The target is dihydroorotate dehydrogenase from Chloroflexales.

Target sequence: MSIDLAPNNPYKLTIATPIIAAAGSLGYGMEVARHMGLATQPPTHGLGALITRSTSLRQHRARPLPGIVETPAGLLYRGIDHNPGLRVIRERYAPIWATWNLPVIVSLWGQDYTEVAEAAGQLEGVEGVSGIEIPLSNNSATTSDTAARLVLAVRMATALPLLVKLPGQASDIPGLARTVVEQGADAIALIDGIPAVAPLPDGTLVEGRLCGPAVAPVALGLVAAVSDEVNVPVIGVGGVRTAADARAMFAAGASVIGIASGLLNDLRIAAHILENLHVKV

Starting minibinder sequence: SDDYNFDVEGKTPEQIKEITKELAKEGNGDAFDKLIDDIVEAFGESEETDDLVEDIYQAFGITYYDALFDN

Predicted starting complex, target first:
């Protein structure tokens, strides 16, 4: 059954399954396209959409591997990943995405809200781009005022389906959700990890965001609270590995499940979950 | 780091990609950072340099995922 992630948006955002690759989990798709058959018809991967790693107007250079620190029951992910800048997205990757049946959603970040709005505007009308996601954490926009300013600026710059990804920790997550919907978000994703600290092997402490199974109870609770406060689709993200985990997210009010760290362990995880969702509980 | 000397000005894009594939097989992020820095220093900031840098990131990523999931 198809699902519309942006039912109030004239473009719509129709996805074939309720399981998507959360931002950054599969890069721009090029890196794993062969292993997952992203261009293959009929597709076997089980994904309804792919959300890219966070992309900026200009190229951002960062180490490709060392942004992840293993923790008990999870991963600490540090910093903003590398990206080629928006010109390369428009000129190189979007034409390839346009040949896929898998909708691609571009995650955006920038140094300030005007840079993000400019990037969003440049994606309007680009074949292969089905929507955008604005992660509040990557944009340092996790207060009501900063989130409202950013989301409004983006909404004014483009009519594309607009997903807003909420942090796992802020003073009022349900209030933040209401605010960004009021400013034009078509759907809400959460959570974008939880601020945390982990030791490196040499004992040095590093800051990042905790994700994976360790955050699942927190993510589930926040999905429930946000689903009670908004009437747009909610994408539940946090530690989903199994059909039982997915059922819990749906019961909490999510319409769609986002998987990130699970894909690092099993590229077929979405297909496995879908197969087991048909099993009677 | 001063531990790596790639001599990127003396190499073709394909030679640089081959170096990148070896770094990806090793998982050597420090060397990769140096390679990117050397490319930018040698060729300067431009769209052409950005395109080369993205080619290198993609070569690294594809090679890394091939090694991770093809076994």
């Amino acid at each position: 059954m198809s699902i519309d992630l942006a039912p109030n948006n004239p473009y719509k955002l129709t996805i074939a399954t309720p399981i998507i690759a959360a931002a950054g989990s599969l890069g721009y798709g090029m890196e794993v396209a062969r292993h997952m058959g992203l261009a293959t018809q009929p597709p076997t991967h089980g994904l309804g959409a792919l959300i890219t790693r966070s992309t900026s107007l200009r190229q951002h250079r960062a180490r490709p591997l060392p942004g992840i620190v293993e923790t008990p029951a999870g991963l600490l992910y540090r910093g903003i990943d590398h990206n080629p800048g928006l010109r390369v997205i428009r000129e190189r990757y979007a034409p390839i995405w346009a040949t896929w049946n898998l909708p691609v959603i571009v995650s955006l970040w920038g140094q300030d809200y005007t840079e993000v709005a400019e990037a969003a505007g440049q994606l309007e009308g680009v074949e292969g781009v089905s929507g955008i996601e604005i992660p509040l954490s990557n944009n340092s926009a996790t207060t009501s005022d900063t989130a409202a300013r950013l989301v409004l600026a983006v909404r004014m710059a483009t009519a594309l389906p607009l997903l807003v990804k909420l942090p796992g920790q802020a003073s009022d997550i349900p209030g933040l959700a209401r605010t960004v919907v009021e400013q034009g978000a078509d759907a809400i994703a959460l959570i974008d990890g939880i601020p945390a600290v982990a030791p490196l092997p040499d004992g040095t402490l590093v800051e990042g965001r905790l994700c994976g199974p360790a955050v699942a109870p927190v993510a589930l609770g926040l999905v429930a609270a946000v689903s009670d406060e908004v009437n747009v689709p909610v994408i539940g993200v946090g530690g989903v590995r199994t059909a039982a985990d997915a059922r819990a997210m749906f019961a909490a009010g999510a319409s769609v499940i986002g998987i990130a760290s699970g894909l690092l362990n099993d590229l077929r995880i979405a297909a496995h979950i879908l197969e087991n969702l048909h099993v009677k509980v | 780091s001063d531990d790596y000397n790639f001599d990127v000005e003396g190499k073709t894009p394909e030679q640089i990609k081959e170096i990148t594939k070896e770094l990806a097989k090793e998982g050597n992020g420090d060397a990769f950072d140096k390679l990117i820095d050397d490319i930018v220093e040698a060729f300067g900031e431009s769209e052409e340099t950005d395109d080369l840098v993205e080619d290198i990131y993609q070569a690294f990523g594809i090679t890394y995922y091939d090694a991770l999931f093809d076994n």

All structures and effects on binding described here are computed predictions, not measurements.

## E45L

What happens when the binder's E45, a loop residue salt-bridged to the target's R61, becomes leucine?

The edit is expected to hurt, so the starting design remains the reference. L45 finds no lasting contact. The binder's D37 picks up R61, but its D50 loses both R61 and the target's Q59. Removing an acid beside this arginine probably unsettles the surrounding polar network.

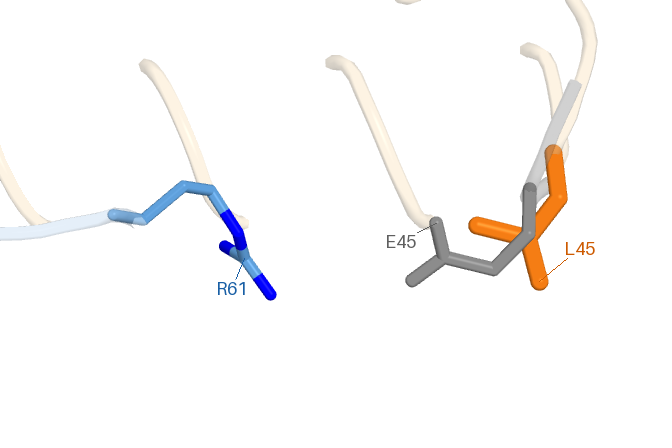
E45L is shown near R61, with the old side chain in gray, the new one in orange and target residues in blue. The close-ups each come from a single predicted structure, whose polar contacts are dashed; only those that persist from model to model count as bonds in the text.

## G61Y

The binder's G61, in helix 3, only grazes the target's E31. What does a tyrosine do there?

G61Y is expected to help, and this variant becomes the reference. The ring rests against the target's E31, R53 and P64 and hydrogen-bonds to R53. It probably fills space that glycine left empty, outweighing a few contacts lost elsewhere.

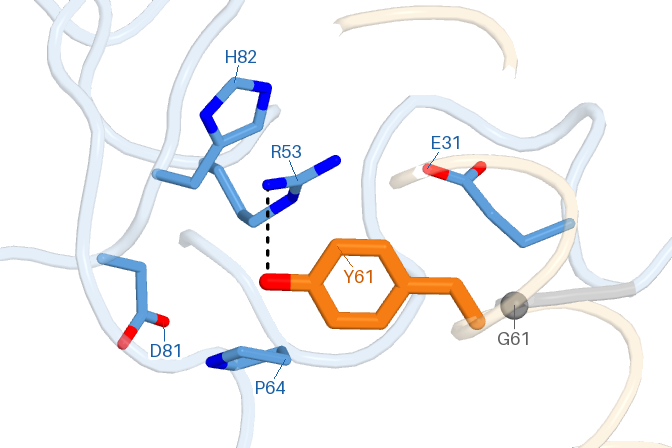
G61Y is shown with the target's E31, R53, P64, D81 and H82.

## E47F/D55E

In the binder's helix 3, E47 meets the target's R87 through a salt bridge, packing and a backbone hydrogen bond, while D55 pairs with the target's R92. How does E47F/D55E fare?

Predicted binding is essentially unchanged, and the reference stands. F47 keeps the packing and backbone bond without the salt bridge. E55 still reaches R92, and the binder's D51 regains that arginine, so gains and losses may cancel.

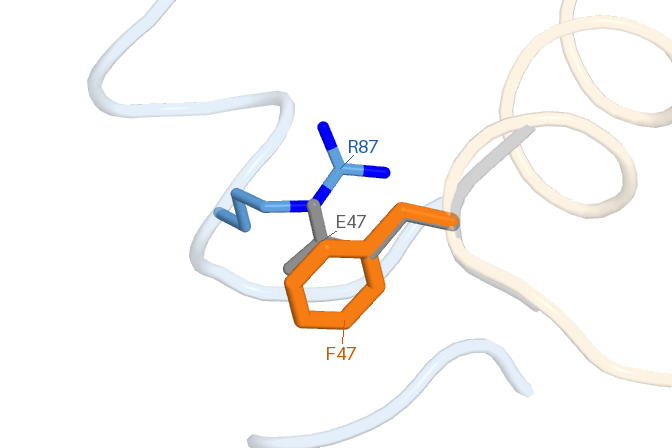
E47F is shown beside the target's R87.

## E45R/F69L

The binder's E45 pairs with the target's R61, and its F69, in helix 3, lies against the target's H35, L264 and L267. What comes of E45R/F69L?

Together the edits are expected to hurt badly, and neither is kept. R45 puts a positive charge near R61, which loses its bridge to the binder's D50, while the smaller L69 no longer reaches L264. Repulsion would fit the E45L result, but the two edits' shares cannot be separated.

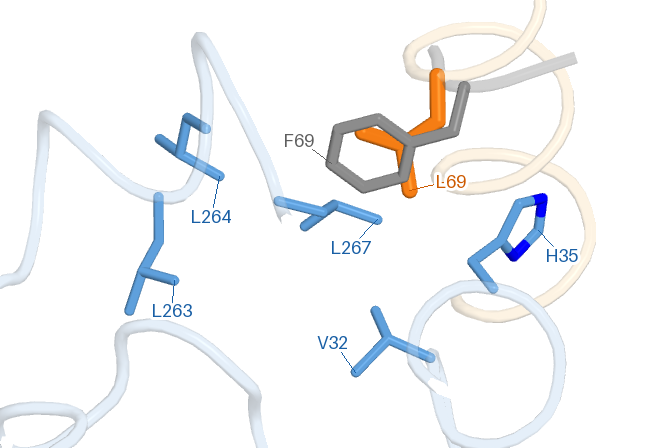
F69L is shown with the target's V32, H35, L263, L264 and L267.

## F69Y

What if the binder's F69 keeps the ring that touches the target's H35, L264 and L267, but gains a hydroxyl?

F69Y is expected to make little difference and is set aside. Tyrosine stays against H35 and L267 and trades packing with L264 for a hydrogen bond to its backbone. The binder's Y65 loses its bond to the backbone of the target's S25, perhaps evening out the exchange.

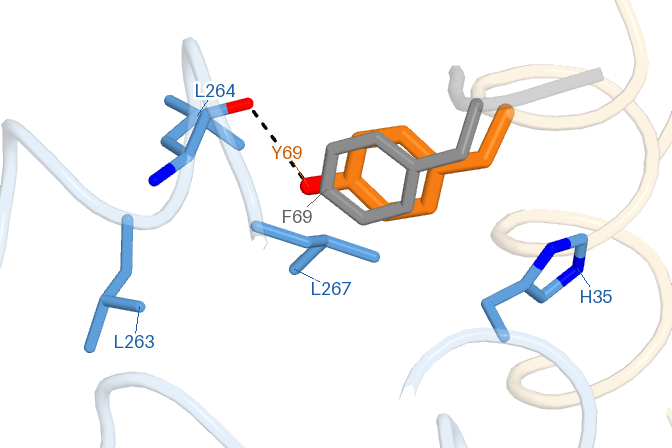
F69Y is shown with the target's H35, L263, L264 and L267.

## D33S

The binder's D33, in helix 2, lies against the target's R63 and forms a salt bridge with it. What is the effect of serine here?

No real change in binding is predicted, so D33 stays. S33 only skims the target's R63 and P64. The bridge may be dispensable because the binder's D30 also pairs with R63.

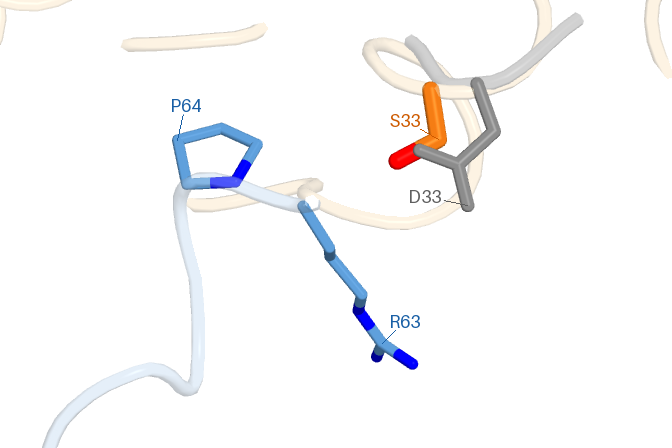
D33S is shown near the target's R63 and P64.

## G29A

Does a methyl group matter at the binder's G29, a helix 2 residue in faint contact with the target's R63 and L65?

G29A is expected neither to help nor to hurt, and glycine is retained. Alanine settles against R63, while the binder's Y65 loses its bond to the target's S25. The added contact is probably too small to matter.

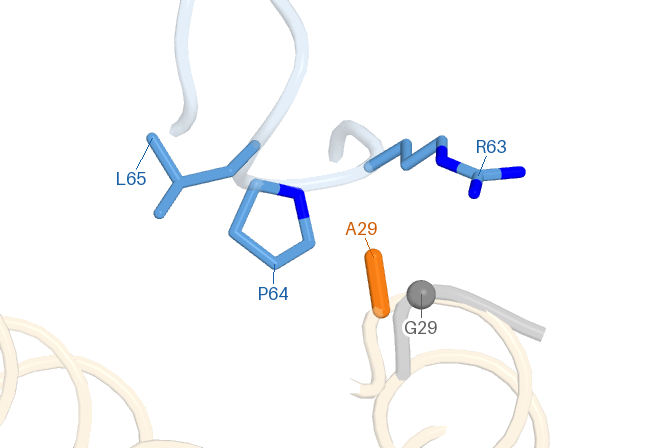
G29A is shown with the target's R63, P64 and L65.

## D33Q

How does glutamine compare with the binder's D33, which touches and ion-pairs with the target's R63?

The prediction is about level, leaving the reference in place. Q33 hydrogen-bonds to the backbone of R63 instead. Together with D33S, this suggests that the position needs no charge.

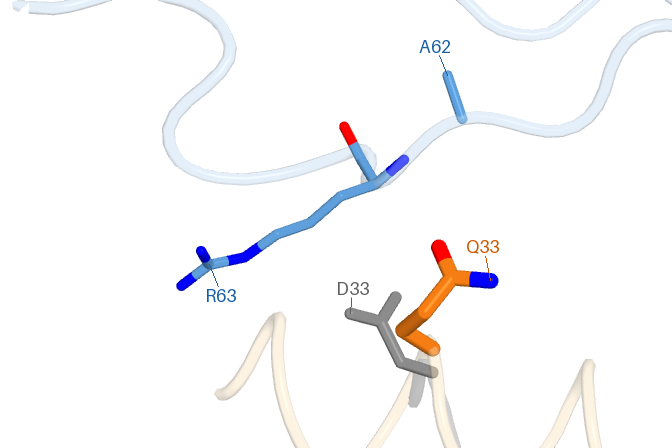
D33Q is shown beside the target's A62 and R63.

## E47Q/Y57F

The binder's E47 engages the target's R87. Its Y57, also in helix 3, sits against the target's A62, P64 and H82 and hydrogen-bonds to the A62 backbone. What does E47Q/Y57F do?

The pair is expected to leave binding much as it is, and is not adopted. Q47 retains only packing with R87, and F57 keeps its ring contacts without the hydrogen bond. The lost polar interactions seem to contribute little.

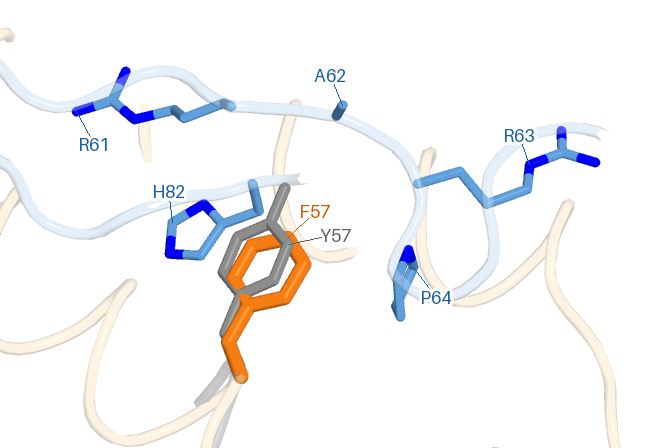
Y57F is shown with the target's R61, A62, R63, P64 and H82.

## E54R

The binder's E54, in helix 3, hydrogen-bonds to the target's H82 and Y93 and nestles against P84 and Y93. What follows from reversing its charge?

E54R is expected to hurt severely, so glutamate stays. Arginine touches the target's Q59, P84 and V88 and bonds to the P84 backbone, but lies close to the positive R87. The binder shifts, and its E47 loses the bridge to R87. Repulsion and the loss of the original hydrogen bonds are likely causes.

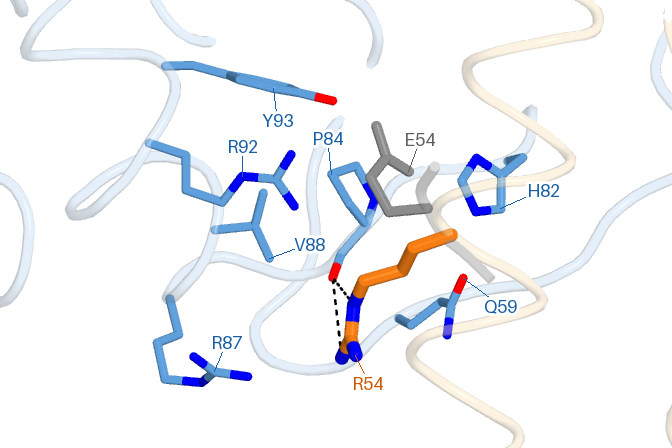
E54R is shown among the target's Q59, H82, P84, R87, V88, R92 and Y93.

## E47D/Q58M

The binder's E47 pairs with the target's R87, while its Q58, in helix 3, touches and hydrogen-bonds to the target's E31. Where does E47D/Q58M lead?

This variant is expected to help and becomes the reference, carrying G61Y with it. D47 preserves the contacts with R87, and M58 lies against the target's M30, E31 and Y93. Elsewhere, the binder's D51 regains the target's R92, and its Y61 reaches L65. Methionine's broader nonpolar contact is a plausible reason, though neither edit is tested alone.

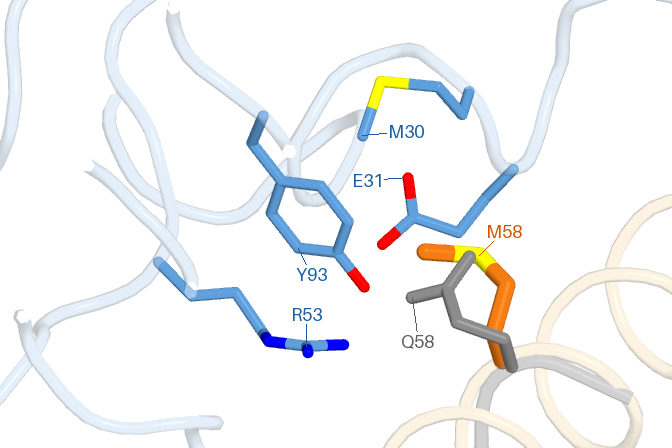
Q58M is shown with the target's M30, E31, R53 and Y93.

## D51P

The binder's D51, in helix 3, forms salt bridges with the target's R87 and R92. What does proline do in its place?

It is expected to hurt a great deal, and D51 is kept. P51 makes no stable contact, and the binder's D47 and D50 lose their backbone hydrogen bonds to the target's R87 and Q59. Proline removes the charge and lacks the amide hydrogen a helix uses, so it probably disturbs its neighbors too.

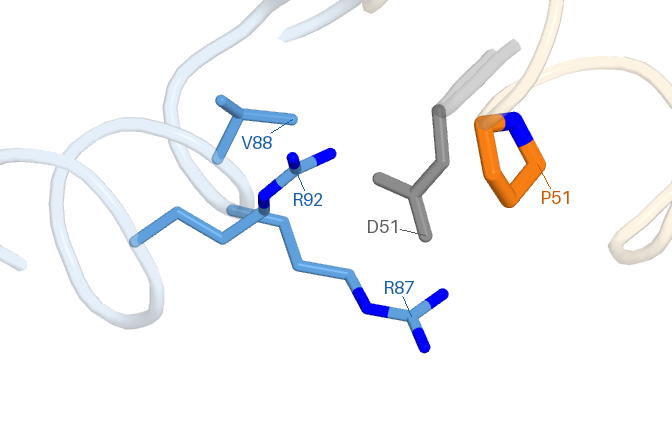
D51P is shown near the target's R87, V88 and R92.

## F32V

In helix 2, the binder's F32 leans on the target's P64. How does the smaller valine compare?

Little change is expected, and the reference holds. V32 still touches P64, with some reshuffling of contacts elsewhere. A modest nonpolar side chain appears to be enough.

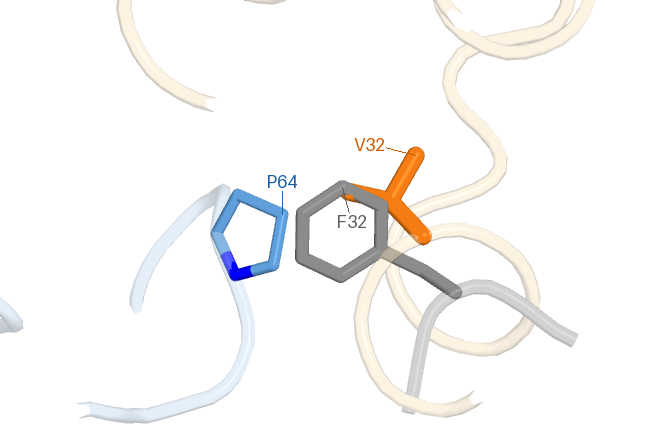
F32V is shown beside the target's P64.

## F69W

What about a larger ring at the binder's F69, against the target's H35, L264 and L267?

F69W comes out about even in predicted binding, so phenylalanine remains. Tryptophan keeps H35 and L267, adds the target's V32 and hydrogen-bonds to the L264 backbone. As with F69Y, the binder's Y65 loses its bond to the target's S25, possibly offsetting the gain.

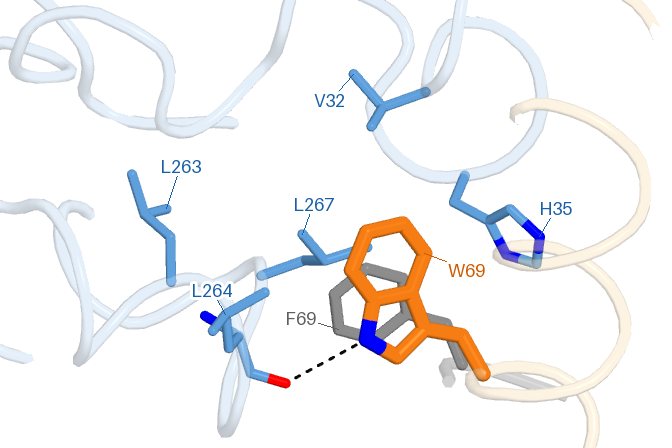
F69W is shown with the target's V32, H35, L263, L264 and L267.

## D66N

The binder's D66, in helix 3, makes a salt bridge to the target's R34 and a hydrogen bond to H35. What happens with its neutral counterpart?

D66N is expected to have no appreciable effect and is not carried forward. Asparagine hydrogen-bonds to R34 and rests against H35, while the binder's D70 gains a bond to H35. A neutral polar group seems sufficient here.

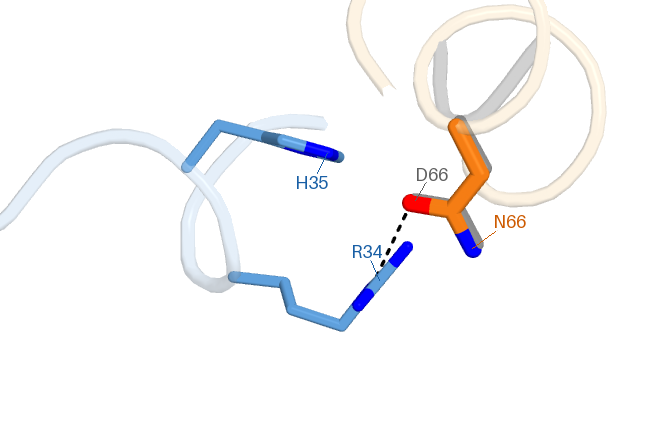
D66N is shown with the target's R34 and H35.

## E54Q

What if the binder's E54, which contacts the target's H82, P84 and Y93, keeps its shape but loses its charge?

The edit is expected to hurt, and the reference is unchanged. Q54 makes the same contacts, so these do not explain the drop, although the binder's V53 loses touch with the target's Q59. Read alongside E54R, the result suggests that negative charge matters in this arginine-rich area.

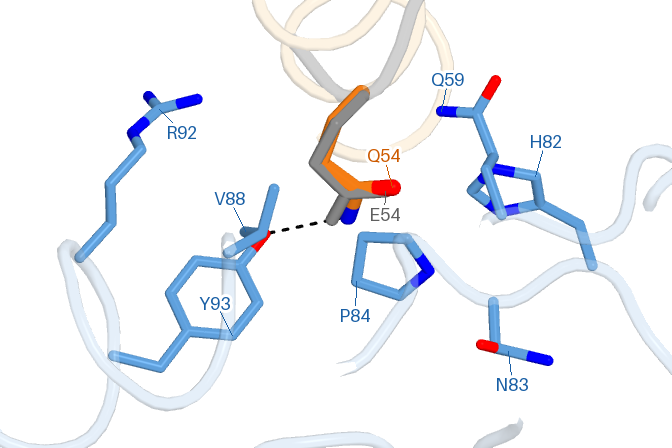
E54Q is shown among the target's Q59, H82, N83, P84, V88, R92 and Y93.

## What the predictions favor

The best design combines E47D/Q58M/G61Y. It is predicted to bind far better than the start, with a confidently modelled interface.

Final sequence: SDDYNFDVEGKTPEQIKEITKELAKEGNGDAFDKLIDDIVEAFGESDETDDLVEDIYMAFYITYYDALFDN

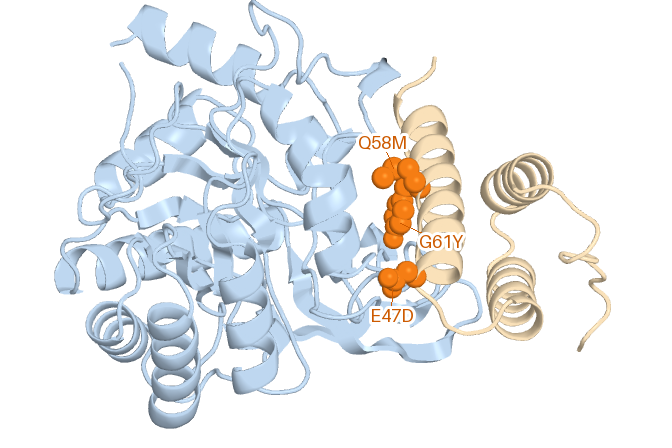
The final complex is shown with the target in pale blue, the binder in pale orange and the side chains that differ from the start as orange spheres.

The predictions favor a binder whose helix 3 offers acids along one stretch and bulky side chains along the next. Binder E45, D51 and E54 are best left acidic, facing the target's R61, R87/R92 and H82/Y93, respectively. Tyrosine at binder position 61 suits the space by the target's E31, R53 and P64. Methionine at 58 sits well against the target's M30 and Y93, though its predicted benefit comes jointly with D47.

Other binder positions look more forgiving. Position 69 accepts any of the aromatic rings tried, 57 appears to manage without its hydroxyl, 32 can be smaller, and 33, 47 and 66 tolerate neutral residues. The edits to avoid are those that remove the acid at 45 or 54, place positive charge beside the target's R61 or R87, or put proline at 51.